The binder covered a patch of helices and loops on 6,7-dimethyl-8-ribityllumazine synthase from Chlamydia trachomatis serovar A. Exposed proline, methionine, tryptophan and isoleucine side chains lay there among charged and polar ones.

Target sequence: MKPLKGCPVAKDVRVAIVGSCFNSPIADRLVAGAQETFFDFGGDPSSLTIVRVPGAFEIPCAIKKLLSTSGQFHAVVACGVLIQGETSHYEHIADSVAAGVSRLSLDFCLPITFSVITAPNMEAAWERAGIKGPNLGASGMKTALEMASLFSLIGKE

Starting binder, an 87-residue minibinder: MSLEERKKEFDETLSEAKEKLPLEEVLKFIAEMMVYYSNIHPNQEELLEYMKDVIKELAKEVDSDEEELYERVMKLASEYVKRGYYR

Modelled complex:
């Protein structure tokens, strides 16, 4: 018996991207990277929903509202940017968002990937949006598609 | 971070951005960094003057009019100020 393994295939897959910091160039790059990855793996534009929220802290409640009231989704990609200010509280916000997203994934039995940049300064944030490495939003979408595929295999038969 | 450390980090990231990204995306990077430096950094004036020098050099590299390029960056920066800060 071979192990079950998902593939990044977006045909017939419905995905939501929930991105913070509307009209922010870094956050926009994460959302665009996720969106382009969805299309690169065969996604239909009508099967992609994009929701924008003011800040990263609003991501979990927006996901909960979306999953509770809107159509069926196979996966969610959470995109956000948190940059350290004069206080160091941004790490607590990042941990809270990650915990909220993880809980929602379990409660709804649905893959929700976490593409939230946490950076000590703006320079570092830009690097993680696809300049000195992969676009974190694109990576999150690829993982979301792999998990959606895996979920379609689990429980068959 | 010191002024010199900030300039070094900016220069390294700009170099990578110019190699990997189309000009419009490089301008978005510069514009956002100008807004960032103008709002929360103690070396505001020095960094903003440095950003003007960066735009001047970029205009030479891409054979573009310096004033036109500067105006494109400032238009983007004004949009980002209206948007607010990352949180």
């Amino acid at each position: 018996m071979k192990p079950l393994k998902g593939c990044p295939v977006a045909k017939d897959v419905r995905v939501a991207i929930v991105g913070s910091c509307f009209n922010s160039p870094i956050a926009d790059r994460l959302v665009a990277g996720a969106q382009e990855t969805f299309f690169d793996f065969g996604g239909d534009p009508s099967s992609l929903t994009i929701v924008r929220v003011p800040g990263a802290f609003e991501i979990p409640c927006a996901i909960k509202k979306l999953l509770s009231t809107s159509g069926q989704f196979h996966a969610v990609v959470a995109c956000g940017v948190l940059i350290q200010g004069e206080t160091s509280h941004y790490e607590h916000i990042a941990d809270s968002v990650a915990a909220g997203v993880s809980r929602l994934s379990l409660d709804f039995c649905l893959p929700i990937t976490f593409s939230v940049i946490t950076a000590p300064n703006m320079e570092a944030a830009w690097e993680r949006a696809g300049i000195k490495g992969p676009n974190l939003g694109a990576s999150g979408m690829k993982t979301a598609l792999e998990m959606a595929s895996l979920f379609s295999l689990i429980g068959k038969e | 971070m010191s002024l010199e450390e900030r300039k070094k980090e900016f220069d390294e990231t700009l170099s990578e951005a110019k190699e990997k990204l189309p000009l419009e995306e490089v301008l978005k990077f510069i514009a956002e960094m100008m807004v960032y430096y103008s709002n929360i950094h103690p070396n505001q004036e020095e960094l903003l003057e440095y950003m003007k020098d960066v735009i001047k050099e970029l205009a030479k590299e891409v054979d573009s009019d310096e004033e036109e390029l500067y105006e494109r960056v400032m238009k983007l920066a004004s949009e980002y100020v209206k948007r607010g800060y990352y949180r």

All structures were computed, and each mutation's effect on binding was predicted rather than measured. Each step was compared with the best design so far, called the reference. Mutations always refer to the binder.

## Step 1: positions 32 and 86

p.Glu32Ser + p.Tyr86Phe ranked better and became the reference. In helix 2, Ser32 kept glutamate's hydrogen bond to target Trp126 and contact with Pro25, but no longer reached Ile26 or Met122. Loop residue Phe86 retained only target Met122, losing tyrosine's wider packing and hydrogen bonds to Ser24 and the Ile26 backbone. Removing a charge from hydrophobic surroundings may have helped, but this step did not separate the mutations.

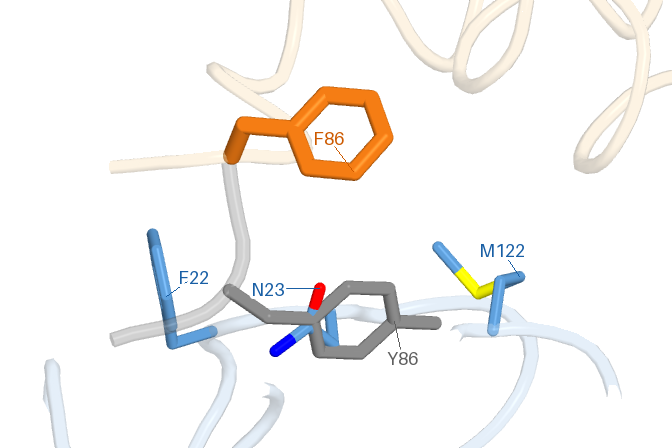
Position 86 (p.Tyr86Phe, old binder overlaid on the new pose) near target Phe22, Asn23 and Met122, with the old side chain gray, the new orange and target residues blue. Each close-up shows one of several predicted models, with close polar atoms joined by dashes; only those that persist from model to model count as bonds in the text.

## Step 2: positions 13 and 36

Predicted affinity decreased with p.Thr13Lys + p.Tyr36Trp. In helix 1, Lys13 replaced a hydrogen bond to target Glu127 with a salt bridge and lost contact with Ile131. In helix 2, Trp36 added target Ile83 to tyrosine's partners, Asn121 and Met122. The added contacts did not explain the decline.

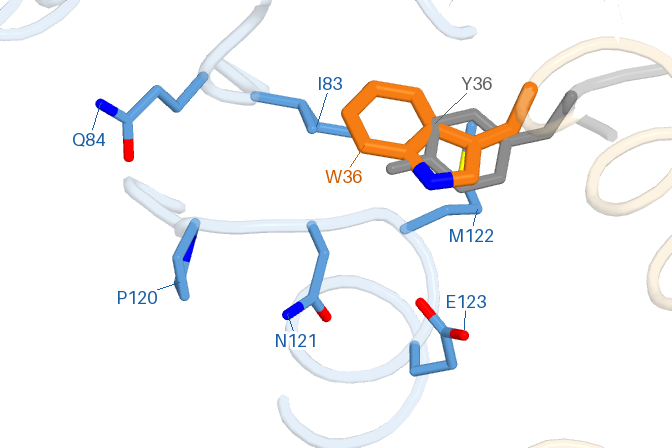
p.Tyr36Trp near target Ile83, Asn121 and Met122.

## Step 3: position 36

p.Tyr36Phe ranked worse. The ring still met target Met122 but lost Asn121. Since tryptophan also featured in a losing variant, tyrosine's size and polar tip may suit this partly polar spot.

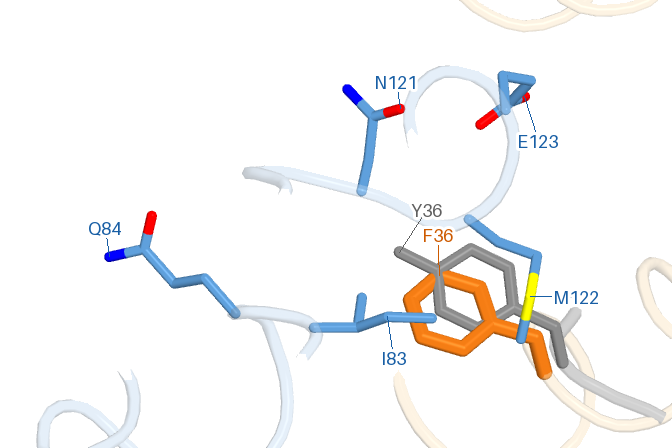
p.Tyr36Phe beside target Asn121 and Met122.

## Step 4: position 16

With p.Glu16Leu, the binder was more likely to bind, by the model, and the mutation was kept. This helix 1 position lay against target Ile131 and Lys132 both before and after. Leucine probably matched the isoleucine and the lysine's hydrocarbon stem better than a carboxylate did, even though binder Lys20 lost its hydrogen bond to the Ile131 backbone.

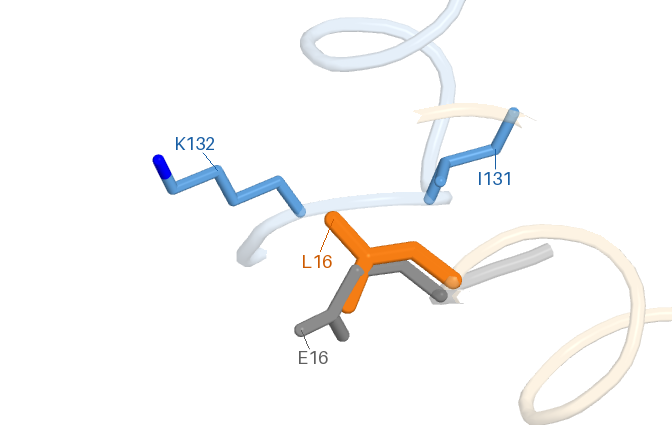
p.Glu16Leu against target Ile131 and Lys132.

## Step 5: position 33

p.Met33Gln lowered predicted affinity. Both side chains reached from helix 2 to target Met122 and Glu123. The likely cost was placing a polar amide, which gives up water on burial, where methionine had supplied nonpolar packing.

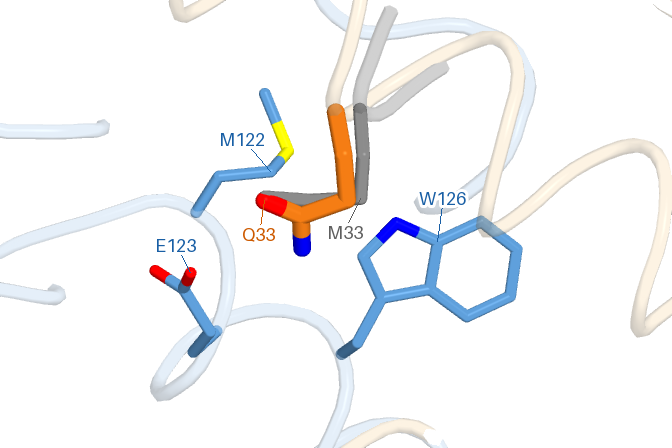
p.Met33Gln near target Met122, Glu123 and Trp126.

## Step 6: position 20

p.Lys20Gln left the ranking about the same and was not kept. Lysine in helix 1 only grazed target Gly130 and Ile131, while glutamine rested on Ile131. The charge here seemed dispensable.

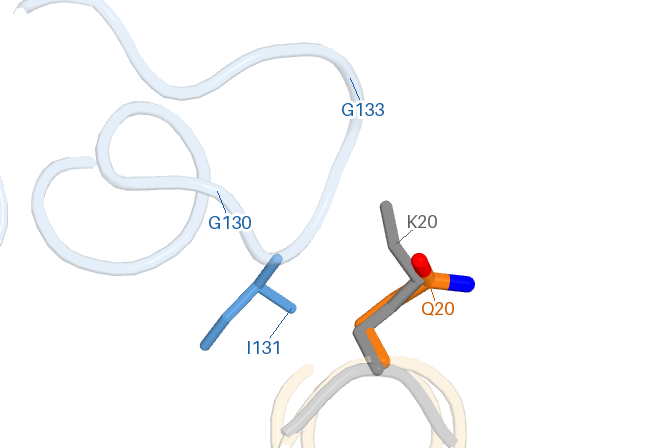
p.Lys20Gln beside target Gly130 and Ile131.

## Step 7: positions 6, 29 and 85

The model found p.Arg6Ser + p.Phe29Met + p.Tyr85Val less likely to bind. Ser6 gave up helix 1's salt bridge to target Glu123, and Met29 in helix 2 met Trp126 without an aromatic ring. Loop residue Val85 lost target Phe22 and the hydrogen bond to Ser24, but gained Pro25 and a backbone hydrogen bond with Asn23. Any of the three could have been responsible.

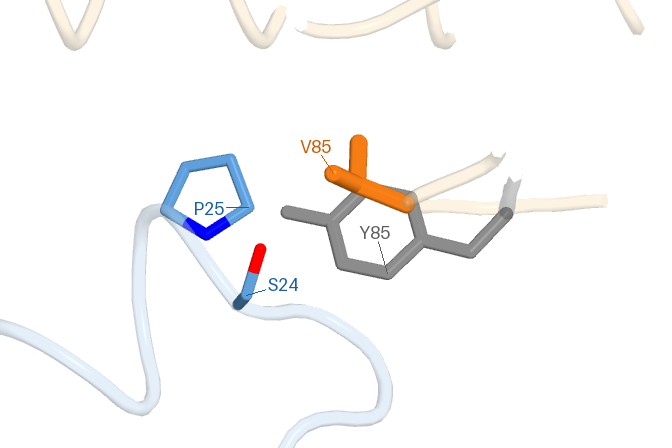
p.Tyr85Val near target Ser24 and Pro25, with the old binder overlaid on the new pose.

## Step 8: position 80

p.Tyr80Glu ranked far worse. In helix 4, glutamate still touched target Pro25, but binder Leu16 lost Ile131 and Tyr36 lost Asn121. Aromatic rings stack well against proline, and a carboxylate was probably a poor substitute.

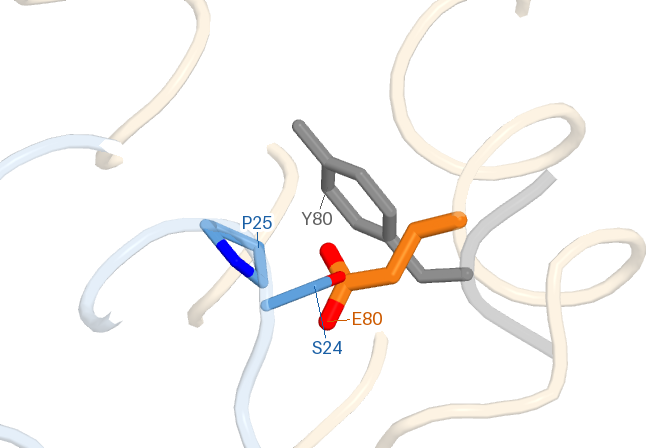
p.Tyr80Glu beside target Ser24 and Pro25.

## Step 9: position 80 again

Predicted affinity fell steeply with p.Tyr80Lys. Where tyrosine had rested on target Pro25, lysine left the model unable to place the binder reliably. Both charges failing suggested that the position needed its ring, or at least an uncharged surface.

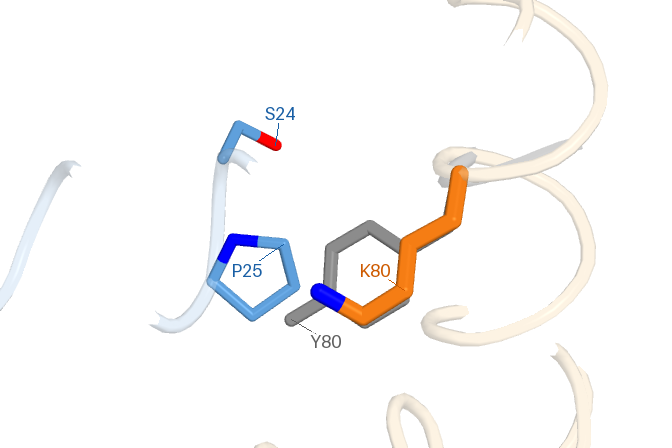
p.Tyr80Lys near target Ser24 and Pro25, with the variant overlaid on the reference pose.

## Step 10: positions 25 and 33

p.Glu25Trp + p.Met33Val ranked worse. In helix 2, Trp25 traded a salt bridge with target Arg29 for packing against Asp28, Arg29 and Trp126. Val33 kept methionine's partners, target Met122 and Glu123. Either the missing charge pair or valine's short, branched shape, which helices disfavor, could have cost the design.

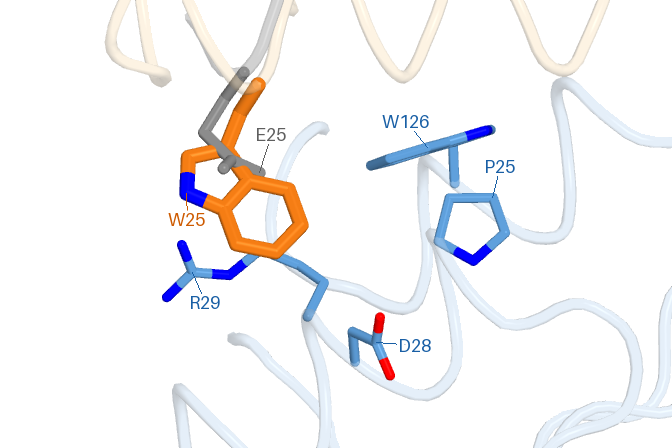
p.Glu25Trp near target Asp28, Arg29 and Trp126.

## Step 11: position 32

p.Ser32Arg made binding much less likely, by the model. Serine had touched target Pro25 and hydrogen-bonded to Trp126, whereas arginine yielded no trustworthy complex. Glutamate had been accommodated here, so arginine's greater bulk or its positive charge near target Arg29 may have been the obstacle.

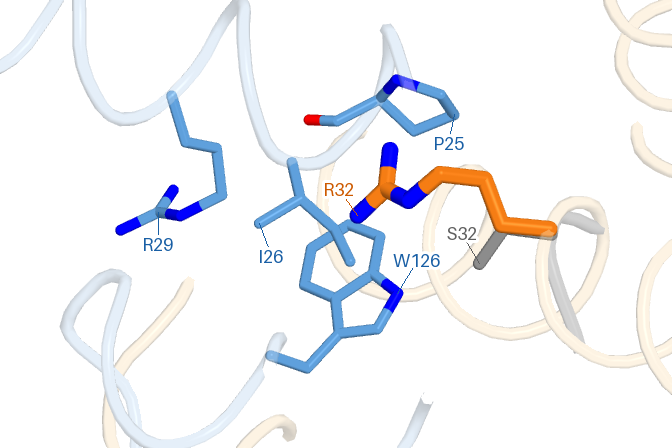
p.Ser32Arg near target Pro25, Ile26, Arg29 and Trp126, with the variant overlaid on the reference pose.

## Step 12: position 86

Predicted affinity held roughly steady with p.Phe86Tyr, and phenylalanine stayed. The restored tyrosine left target Met122 and only brushed Phe22 and Asn23, without recovering its original hydrogen bonds. This indifference suggested that Ser32 had supplied the gain in step 1.

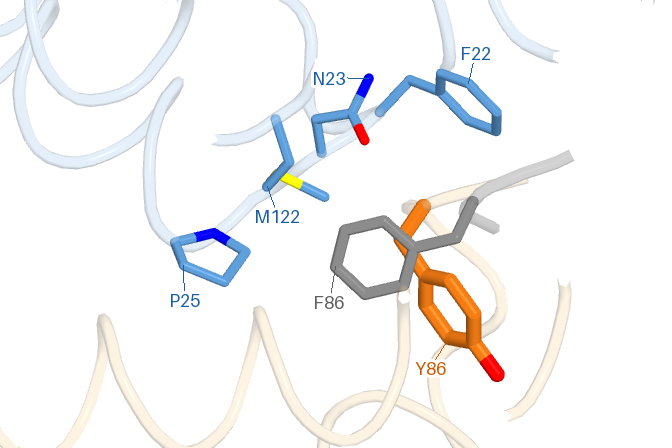
p.Phe86Tyr near target Phe22, Asn23, Pro25 and Met122.

## Step 13: position 19

p.Glu19Lys ranked better and joined the reference. Neither side chain, in helix 1, made lasting contact with the target. Elsewhere, binder residues 85 to 87 gained hydrogen bonds to target Cys21, Asn23 and Glu86, while binder Glu9 and Thr13 lost theirs to Asn121 and Glu127. Local contacts offered no explanation, though the charge reversal may have acted at a distance.

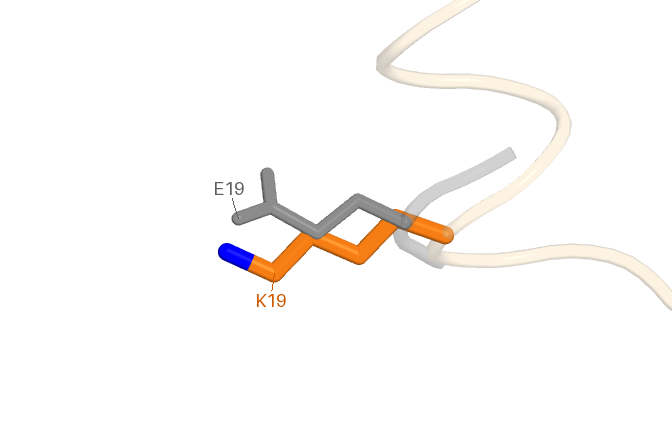
p.Glu19Lys, with no target residue close enough to be drawn.

## Step 14: positions 83 and 85

p.Arg83Glu + p.Tyr85Met ranked about level and was set aside. In helix 4, Glu83 hydrogen-bonded to target Ser24, where arginine had only skimmed Phe22. Met85 touched target Pro25 and Met122, giving up tyrosine's hydrogen bond to the Cys21 backbone and its contacts with Phe22, Asn23 and Ser24. Gains and losses apparently balanced.

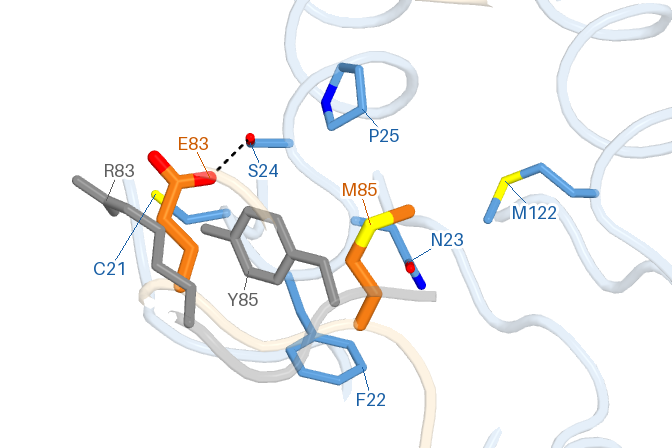
p.Arg83Glu + p.Tyr85Met near target Cys21 through Pro25 and Met122.

## Step 15: positions 21, 83 and 86

p.Leu21Phe + p.Arg83Gln + p.Phe86Ala brought a large decrease in predicted affinity. Loop residue Phe21 extended leucine's contact with target Ile131 to Arg29, Trp126 and Gly130, and Gln83 hydrogen-bonded to Ser24. Ala86 lost its hold on target Asn23, Pro25 and Met122, and binder Tyr85 shed contacts too. Removing the ring at 86 was a plausible cause, but was not tested alone.

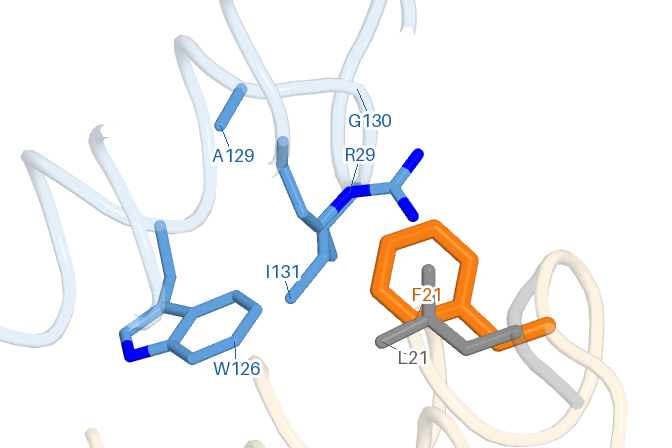
p.Leu21Phe near target Arg29, Trp126, Gly130 and Ile131.

## Step 16: positions 41, 83 and 85

Predicted affinity increased with p.His41Ile + p.Arg83Glu + p.Tyr85Met, and all three were kept. Glu83 again hydrogen-bonded to target Ser24, while Met85 lay against Asn23 and Pro25. That pair had been neutral in step 14, so Ile41 made the difference in this combination. Neither histidine nor isoleucine at this loop position steadily touched the target, leaving an indirect effect on the binder's structure as a possible reason.

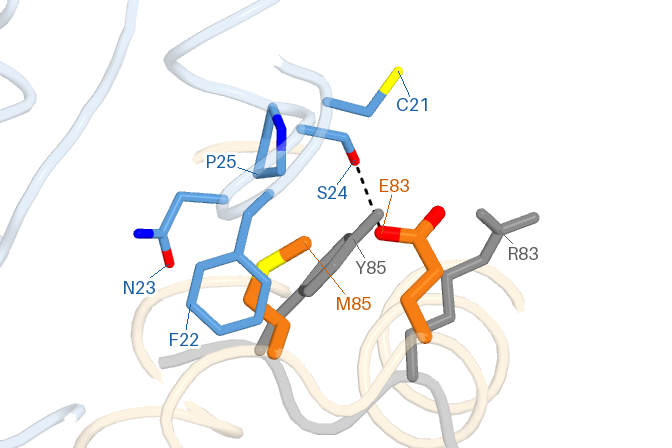
p.Arg83Glu + p.Tyr85Met beside target Cys21 through Pro25.

## The resulting design

The design from step 16 was the best overall, ranking far above the start with a confidently predicted interface. It carried p.Glu16Leu + p.Glu19Lys + p.Glu32Ser + p.His41Ile + p.Arg83Glu + p.Tyr85Met + p.Tyr86Phe.

Final sequence: MSLEERKKEFDETLSLAKKKLPLEEVLKFIASMMVYYSNIIPNQEELLEYMKDVIKELAKEVDSDEEELYERVMKLASEYVKEGMFR

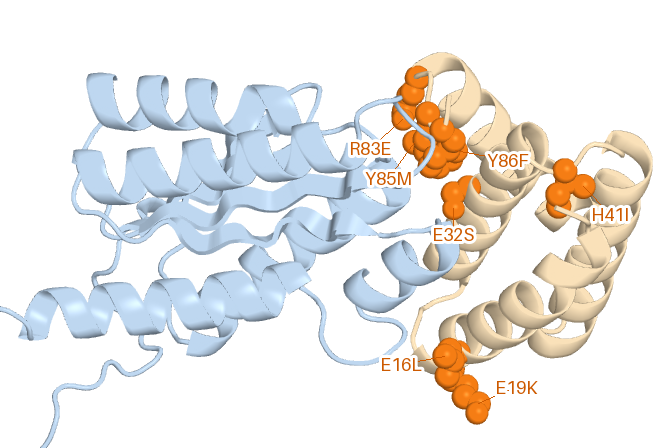
The final complex, with the target pale blue, the binder pale orange and side chains that differ from the start as orange spheres.

## What the predictions favored

The predictions favored nonpolar cover for the target's exposed hydrophobic residues: binder Tyr80 on Pro25, Met33 and Tyr36 on Met122, and Leu16 on Ile131. Beside target Trp126, they favored a small hydrogen-bonding residue at binder position 32.

With less certainty, they supported binder Phe29 on Trp126, an aromatic residue at 86, and salt bridges from binder Arg6 to target Glu123 and binder Glu25 to target Arg29, since these were removed only alongside other mutations. Away from the interface, binder Lys19 and Ile41 were preferred, while positions 20, 83 and 85 tolerated some change.

The substitutions to avoid, by the model, were above all glutamate or lysine at 80 and arginine at 32, followed by glutamine at 33 and phenylalanine at 36.